Engineer: A histidine stands out on an alanine-rich helix at this site on the thiosulfate sulfurtransferase GlpE from Mycobacteriales. The binder is an antibody Fv.

Target: MSRIDRILDAARSRYRRLPADEVPEALRRGAVLVDIRPQAQRAREGEVPGALVIERNVLEWRCDPTSDARLPQAVDDDVEWVILCSEGYTSSLAAAVLLDLGLHRATDVIGGYHALQAAVLLAELEPLGRC

Starting design: VH: EVQLVQSGAEVKKPGASVKVSCKASGYTLTDYTIHWVRQAPGQGLEWIGYIYAKVDITTYRRKFQGRVTMTADTSTSTVYMELSSLRSEDTAVYYCARIDFTLARFDYWGQGTLVTVSS VL: DVQVTQSPSSLSASVGDRVTITCRSSQSLQLSSGKNRLSWYLHKPGKAPQLLIYEASNRASGVPDRFSGSGSGTDFTLTISSLQPEDFATYYCQQARGKTWTFGQGTKVEIK

Predicted complex (target, then binder):
């Protein structure tokens, strides 16, 4: 097992990861779906309608309700942040860092964008979007 | 011109494994999932699972979990379904089918592969 | 797993009859968009299944007007308004809402 795999396992042990088929219900209850993929990756793979785009390298400052750089959605520590990347690896590390900030409802999507695509869920997310 | 062409009929003994191939043409394999569906004699259609070759995501029906493995070879545009620990109840025609991600429908089907399990 | 159950399991009818097949799901198949993840297939021995209806009510390309689908949530209906000789087949509903997908047990339509 690689060192990064151990870190990934540790991150994932701290919260319940969200299966792709549960994402629509999370949005109905007010969760904020965040697409952390870089622009080039979104262009190549496809956009997620209804997701808030926050690229990985600024994520913490955008989501921290005490940051001067926070987004309007970052209202308090009770926001359910649902982090999405392409395959569901870096999103787990990102969710863990948000937990370290006290954002105790942070989570990520198992299998990322491609799991949503394979389960045929992308079209459902458009009417649920908040941005 | 989309086609899914499956490997030929197989006869197997109980306890063996079978590996059915499904070769895709007329589109890029990695742009769609491939699902597997079977029909045993006198029975209805039974969904087995799918593979998304782009990222090797698989999902299997619980009853097949542990006995089925789906793989892909993108260089030959071929997916495979392997079913192990065969029983007589696994005698069926096995179909591969492509899904339309937008509409959640099977738009193209393979011709079917008969797998017969007999002692 | 989401289960779908068809009724009846078989029926006999004459050419020209109206045929109705129902499909009931153990959970709602309706997405937040209002679309329902329920399809209807026709299957004849020796052939691959043929899509008739997708998203509960949309006819697939090339499917005759006599086929219609209706329903939402947990209850769905396939109707054949005037049965034709080529409509002898087994009909399946199929859900694509759950993590795993399932077919109904099938409805065999026989000519009288």
């Amino acid at each position: 097992m690689s060192r990064i795999d151990r870190i990934l396992d540790a991150a994932r042990s701290r919260y319940r990861r969200l299966p792709a088929d549960e994402v629509p219900e999370a949005l109905r209850r007010g969760a904020v779906l965040v697409d952390i993929r870089p622009q080039a990756q979104r262009a190549r793979e496809g956009e997620v309608p209804g997701a808030l785009v926050i690229e990985r390298n600024v994520l913490e400052w955008r989501c921290d309700p005490t940051s001067d750089a926070r987004l309007p959605q970052a209202v308090d520590d009770d926001v359910e942040w649902v982090i999405l990347c392409s395959e569901g690896y870096t999103s787990s590390l990102a969710a863990a860092v948000l937990l370290d900030l006290g954002l105790h409802r942070a989570t990520d999507v198992i299998g990322g964008y491609h799991a949503l695509q394979a389960a045929v869920l992308l079209a459902e997310l458009e009417p649920l979007g908040r941005c | 011109e989309v086609q899914l062409v499956q490997s030929g009929a197989e006869v197997k003994k109980p306890g063996a494994s079978v590996k059915v191939s499904c070769k895709a043409s007329g589109y890029t394999l990695t742009d769609y999932t491939i699902h597997w569906v079977r029909q045993a004699p006198g029975q209805g259609l039974e969904w087995i699972g799918y593979i998304y070759a782009k990222v090797d995501i698989t999902t299997y029906r619980r009853k097949f979990q542990g006995r089925v493995t789906m793989t892909a070879d993108t260089s030959t545009s071929t997916v495979y379904m392997e079913l192990s620990s065969l029983r007589s109840e696994d005698t069926a025609v096995y179909y591969c089918a492509r899904i339309d991600f937008t509409l959640a429908r099977f738009d193209y089907w393979g011709q079917g592969t008969l797998v017969t399990v007999s002692s | 797993d989401v289960q779908v159950t068809q009724s009846p399991s078989s029926l006999s009818a004459s050419v020209g009859d109206r045929v109705t097949i129902t499909c009931r799901s153990s959970q709602s198949l309706q997405l937040s968009s209002g679309k329902n993840r329920l399809s209807w297939y026709l299957h004849k021995p020796g052939k691959a299944p043929q899509l008739l209806i997708y998203e509960a009510s949309n006819r697939a390309s090339g499917v005759p007007d006599r086929f219609s689908g209706s329903g939402s949530g947990t209850d769905f209906t396939l109707t054949i308004s005037s049965l034709q000789p080529e409509d002898f087949a087994t009909y399946y509903c199929q859900q694509a809402r759950g993590k795993t997908w399932t077919f109904g047990q099938g409805t065999k339509v026989e000519i009288k």

Analyst: That histidine is H114. Antibody residues carry HC or LC for heavy or light chain, unmarked residues are the target's, and numbering is sequential along each chain. All structures, and all verdicts on whether binding rises, falls or holds, are computed rather than measured.

Engineer: What does HC Y50F + HC I99L do?

Analyst: The start has no reliable pose, so the old contacts are unknown. This design ranks better and becomes the reference, the base for further substitutions. HC F50 rests against A118 and HC L99 grazes V120. Both suit a nonpolar surface, but neither can take the credit alone.

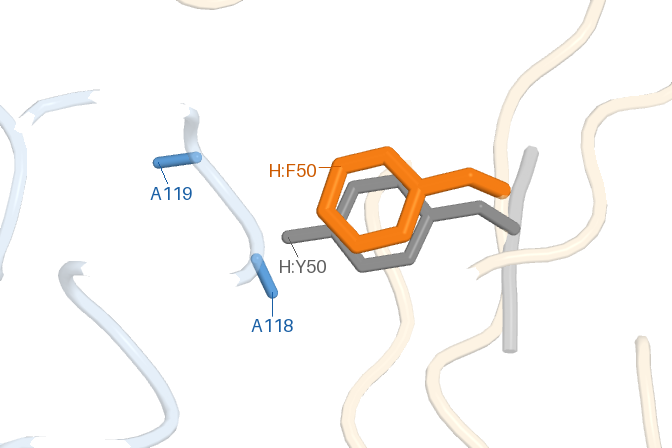
HC Y50F near A118 and A119, with the old side chain gray, the new one orange and target residues blue. These views use one predicted model apiece and draw its polar contacts as dashes; some don't hold up in repeat predictions, and the text doesn't count them.

Engineer: And HC K54R + HC L99I?

Analyst: HC K54 lies against H114, and HC L99 grazes V120. Computed binding goes down sharply, and the pose becomes uncertain. Arginine's larger head or isoleucine's earlier branch may fit poorly.

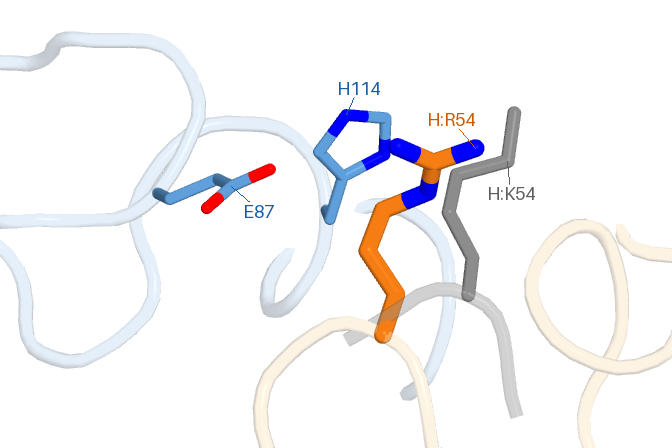
HC K54R beside target E87 and H114.

Engineer: What about HC I57V + HC F101Y?

Analyst: HC I57 contacts A115, and HC F101 contacts Q117. The design ranks far worse. With no dependable pose, I cannot separate the lost methyl from the added hydroxyl.

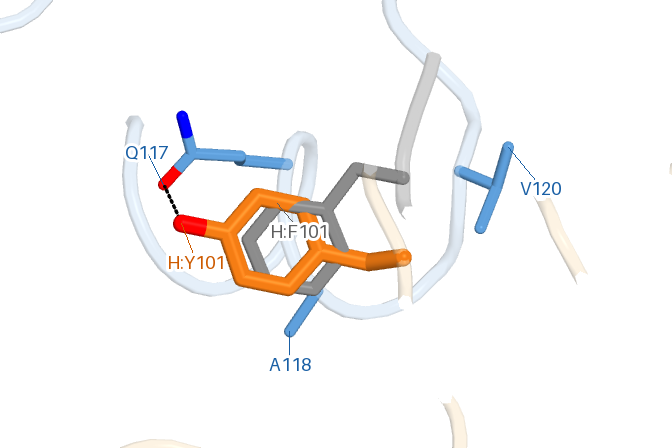
HC F101Y with target Q117, A118 and V120.

Engineer: How does HC T33L + LC R37Y fare?

Analyst: HC T33 sits against A118, while LC R37 brushes V120 and A123. The pair is predicted to impair binding greatly, and the new contacts are unresolved. Crowding at A118 or losing the positive charge could contribute.

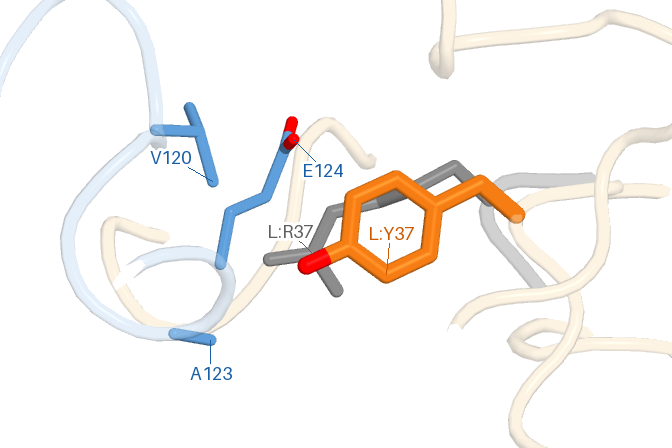
LC R37Y laid onto the reference pose, near V120, A123 and E124.

Engineer: And HC F50D + LC R37K?

Analyst: HC F50 covers A118, and LC R37 has those same light contacts. This design is far inferior by the score and lacks a trustworthy pose. Burying a carboxylate against alanine would plausibly be costly, though the lysine may matter too.

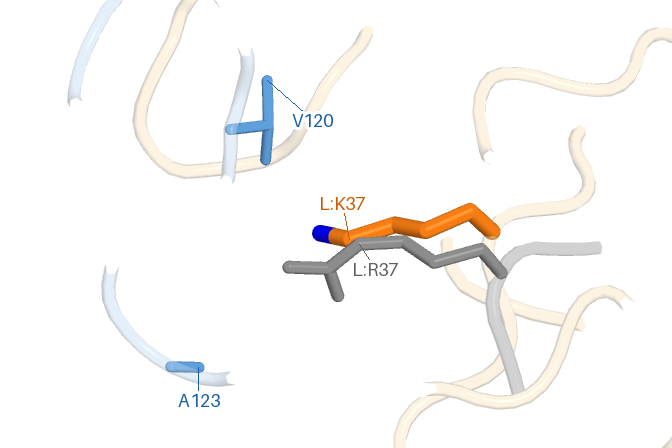
LC R37K near target V120 and A123.

Engineer: What about HC T33S alone?

Analyst: The threonine meets A118. Computed binding goes down steeply, with no clear pose. Serine keeps the hydroxyl but drops the methyl, which suggests that nonpolar contact matters here.

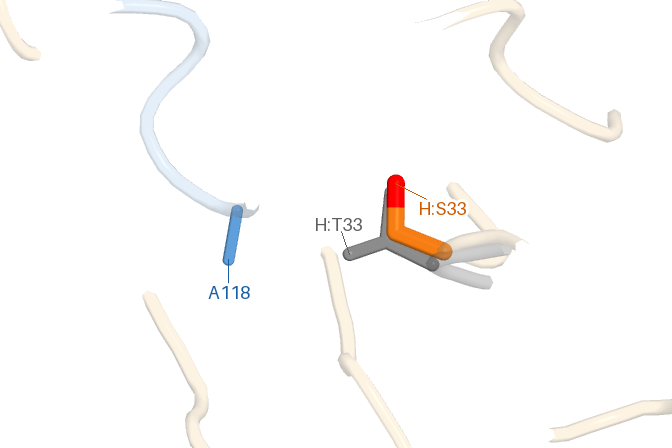
HC T33S beside target A118.

Engineer: And HC T33F?

Analyst: Starting from that same A118 contact, the design ranks far worse and cannot be placed reliably. The ring is probably too large, so this position seems to need compactness as well.

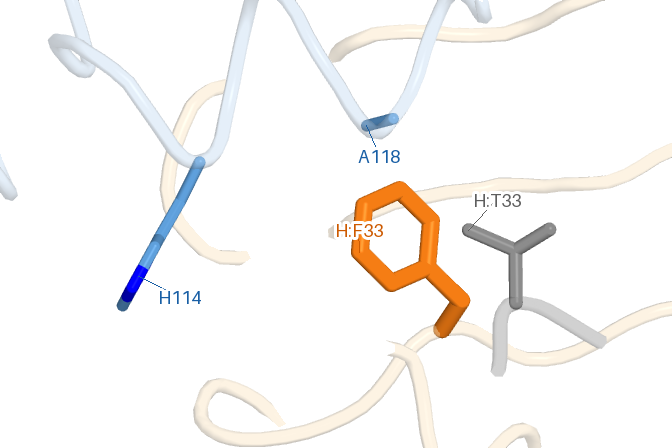
HC T33F with target H114 and A118.

Engineer: What happens with HC T33A + HC F50T?

Analyst: Both old residues press on A118. Replacing them is predicted to destabilize the complex severely. No firm pose emerges, perhaps because two smaller side chains leave the alanine poorly covered.

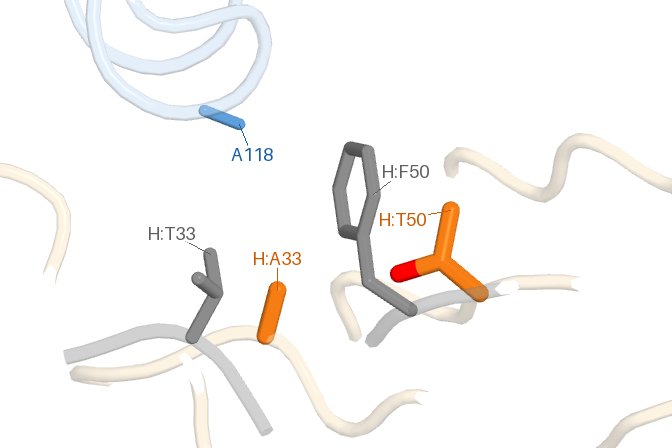
HC T33A + HC F50T around target A118.

Engineer: And HC T33Y + HC Y52T?

Analyst: HC T33 touches A118, while HC Y52 lies across H114 and A118 and hydrogen-bonds to Q117. The design is far inferior by the score, with its pose unresolved. A ring at HC 33 may again be too bulky, but that substitution is not isolated.

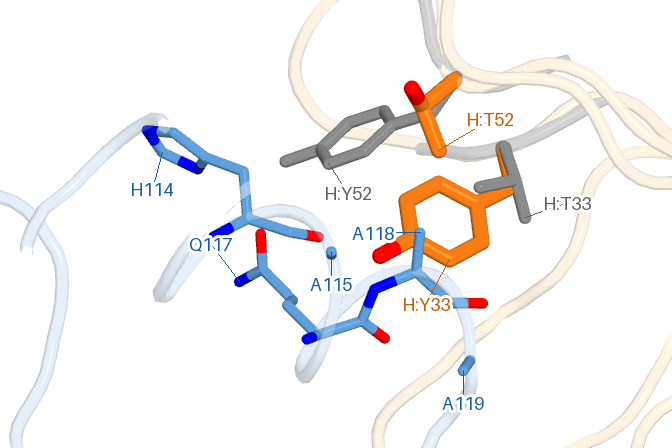
HC T33Y + HC Y52T laid onto the reference pose, with H114, A115, Q117, A118 and A119.

Engineer: What does HC Y52S do?

Analyst: It removes that tyrosine from H114, Q117 and A118. Computed binding is about unchanged, and the reference keeps HC Y52. The serine only skims A118, but HC F50 gains contact with A119, HC V55 with G111, and HC I57 with I110. These may offset the lost ring and hydrogen bond.

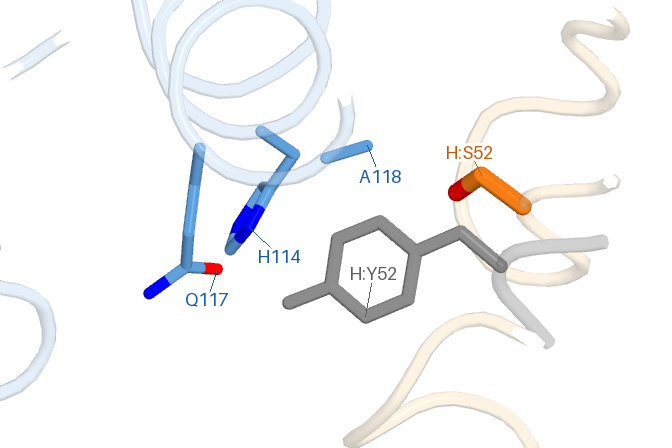
HC Y52S with target H114, Q117 and A118.

Engineer: And LC R37K by itself?

Analyst: The arginine lightly touches V120 and A123. The design ranks worse and loses its reliable pose, which such faint contacts hardly explain. The drop is smaller than with HC F50D included, suggesting that the aspartate does harm of its own.

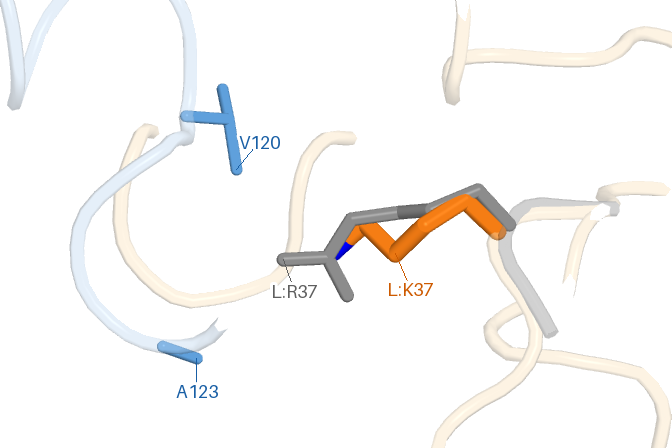
LC R37K beside target V120 and A123.

Engineer: How about LC S33N?

Analyst: The serine just reaches P127. This substitution is predicted to improve binding and joins the reference. The asparagine brushes A123, and neighbouring LC S32 gains a hydrogen bond to the E124 backbone, so the benefit may come from how the loop settles.

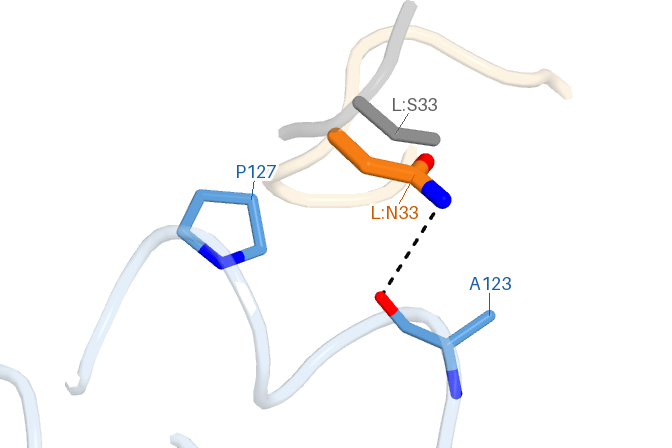
LC S33N with target A123 and P127.

Engineer: What does LC R37K do on this reference?

Analyst: Here the arginine hydrogen-bonds to the V120 backbone. Computed binding goes down. Lysine merely grazes V120 and lacks that bond, so charge alone seems not to replace arginine's reach and hydrogen-bond donors.

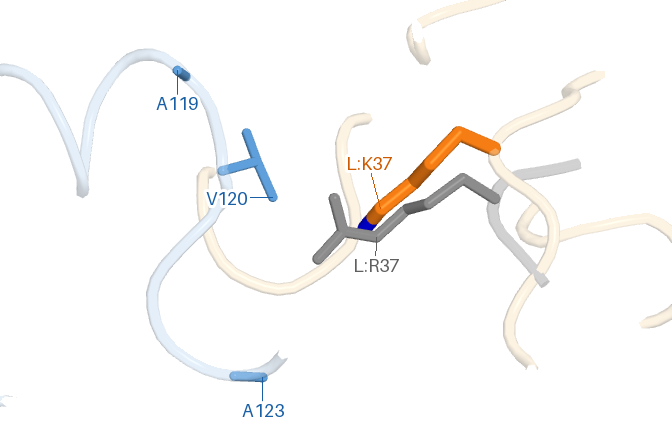
LC R37K with target A119, V120 and A123.

Engineer: And HC F101Y alone?

Analyst: The phenylalanine now rests on both Q117 and A118. The design is inferior by the score. Tyrosine keeps only Q117, while HC A104 loses its V120 contact and LC R37 its backbone hydrogen bond. Accommodating the hydroxyl may shift the antibody away from V120.

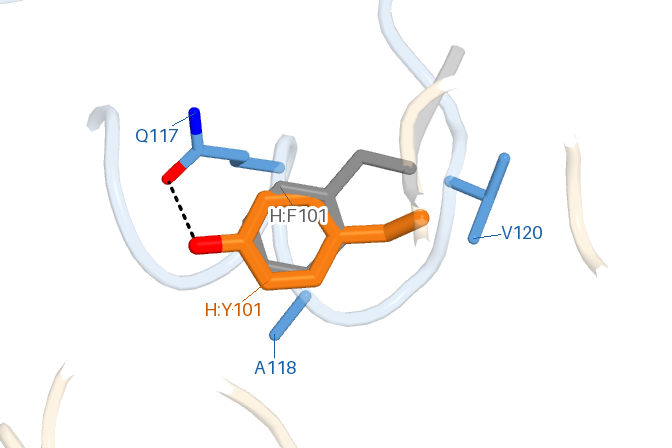
HC F101Y near target Q117, A118 and V120.

Engineer: What about LC K99G?

Analyst: The lysine lies against D21 and forms a salt bridge with it. The substitution is predicted to stabilize the complex and is carried forward. Glycine only skims A119 and L121, but LC R37 gains a salt bridge with E124, LC R97 meets E124, and HC F50 reaches A119. LC R97 also escapes the like charge of R28. The HC A104 contact with V120 and the LC S32 hydrogen bond disappear. Giving up one salt bridge probably lets the loop sit more favorably overall.

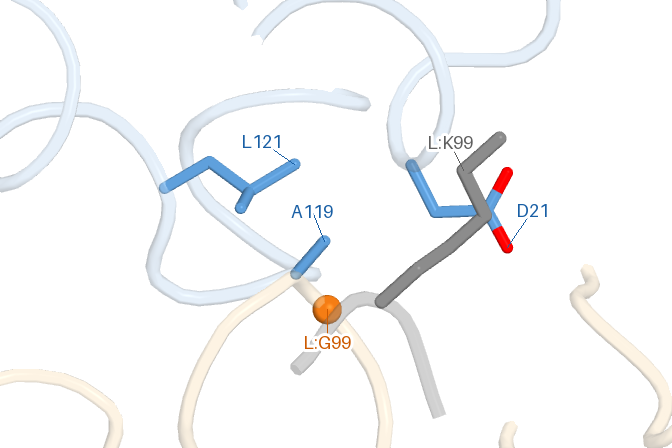
LC K99G with the old binder laid onto the new pose, near D21, A119 and L121.

Engineer: And HC T33P + HC F50Y?

Analyst: HC T33 contacts A118, and HC F50 contacts A118 and A119. The design ranks better and becomes the reference. Proline holds the A118 contact, while tyrosine only brushes the two alanines, and HC V55 replaces HC I57 against G111. Proline fits the idea of a compact nonpolar residue at HC 33, though either substitution could be responsible.

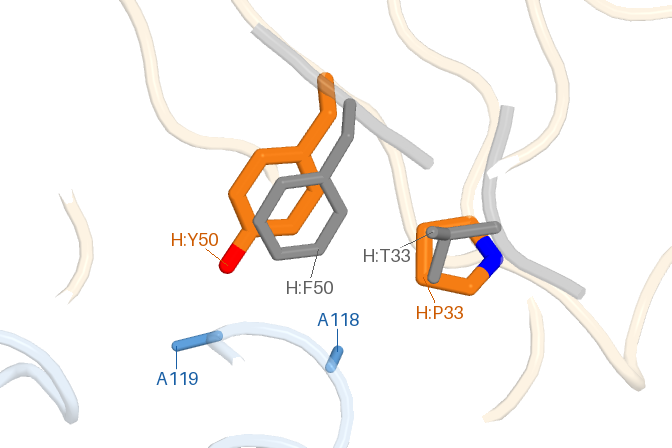
HC T33P + HC F50Y beside target A118 and A119.

Engineer: Which design is best overall?

Analyst: That one, which ranks far better than the start and has a confidently predicted interface. It carries HC T33P + HC I99L + LC S33N + LC K99G, with HC 50 back to tyrosine.

Final design: VH: EVQLVQSGAEVKKPGASVKVSCKASGYTLTDYPIHWVRQAPGQGLEWIGYIYAKVDITTYRRKFQGRVTMTADTSTSTVYMELSSLRSEDTAVYYCARLDFTLARFDYWGQGTLVTVSS VL: DVQVTQSPSSLSASVGDRVTITCRSSQSLQLSNGKNRLSWYLHKPGKAPQLLIYEASNRASGVPDRFSGSGSGTDFTLTISSLQPEDFATYYCQQARGGTWTFGQGTKVEIK

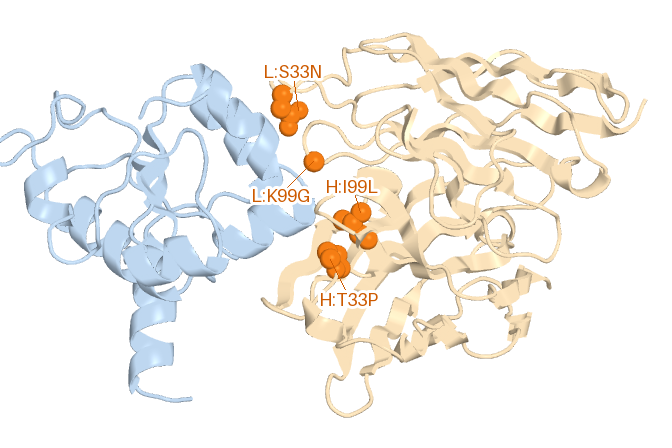
The whole final complex, with the target pale blue, the binder pale orange and side chains that differ from the start as orange spheres.

Engineer: So what does this target want from a binder?

Analyst: The predictions favor close, mostly nonpolar packing around A118, with a compact proline at HC 33 and phenylalanine at HC 101. HC Y52, HC K54 and HC V55 surround H114, although serine is tolerated at HC 52. HC I57 covers A115, and HC A104 and LC W101 meet V120.

Around E124, they favor positive charge and hydrogen-bond donors. LC R37 and LC R97 form salt bridges with it, LC L31 lies against it, and the LC G98 backbone hydrogen-bonds to it. LC R37 also bonds to the V120 backbone. Nearby, asparagine at LC 33 and glycine at LC 99 seem to help indirectly.

The predictions argue against serine or an aromatic ring at HC 33, tyrosine at HC 101, lysine at LC 37 or LC 99, and probably aspartate at HC 50.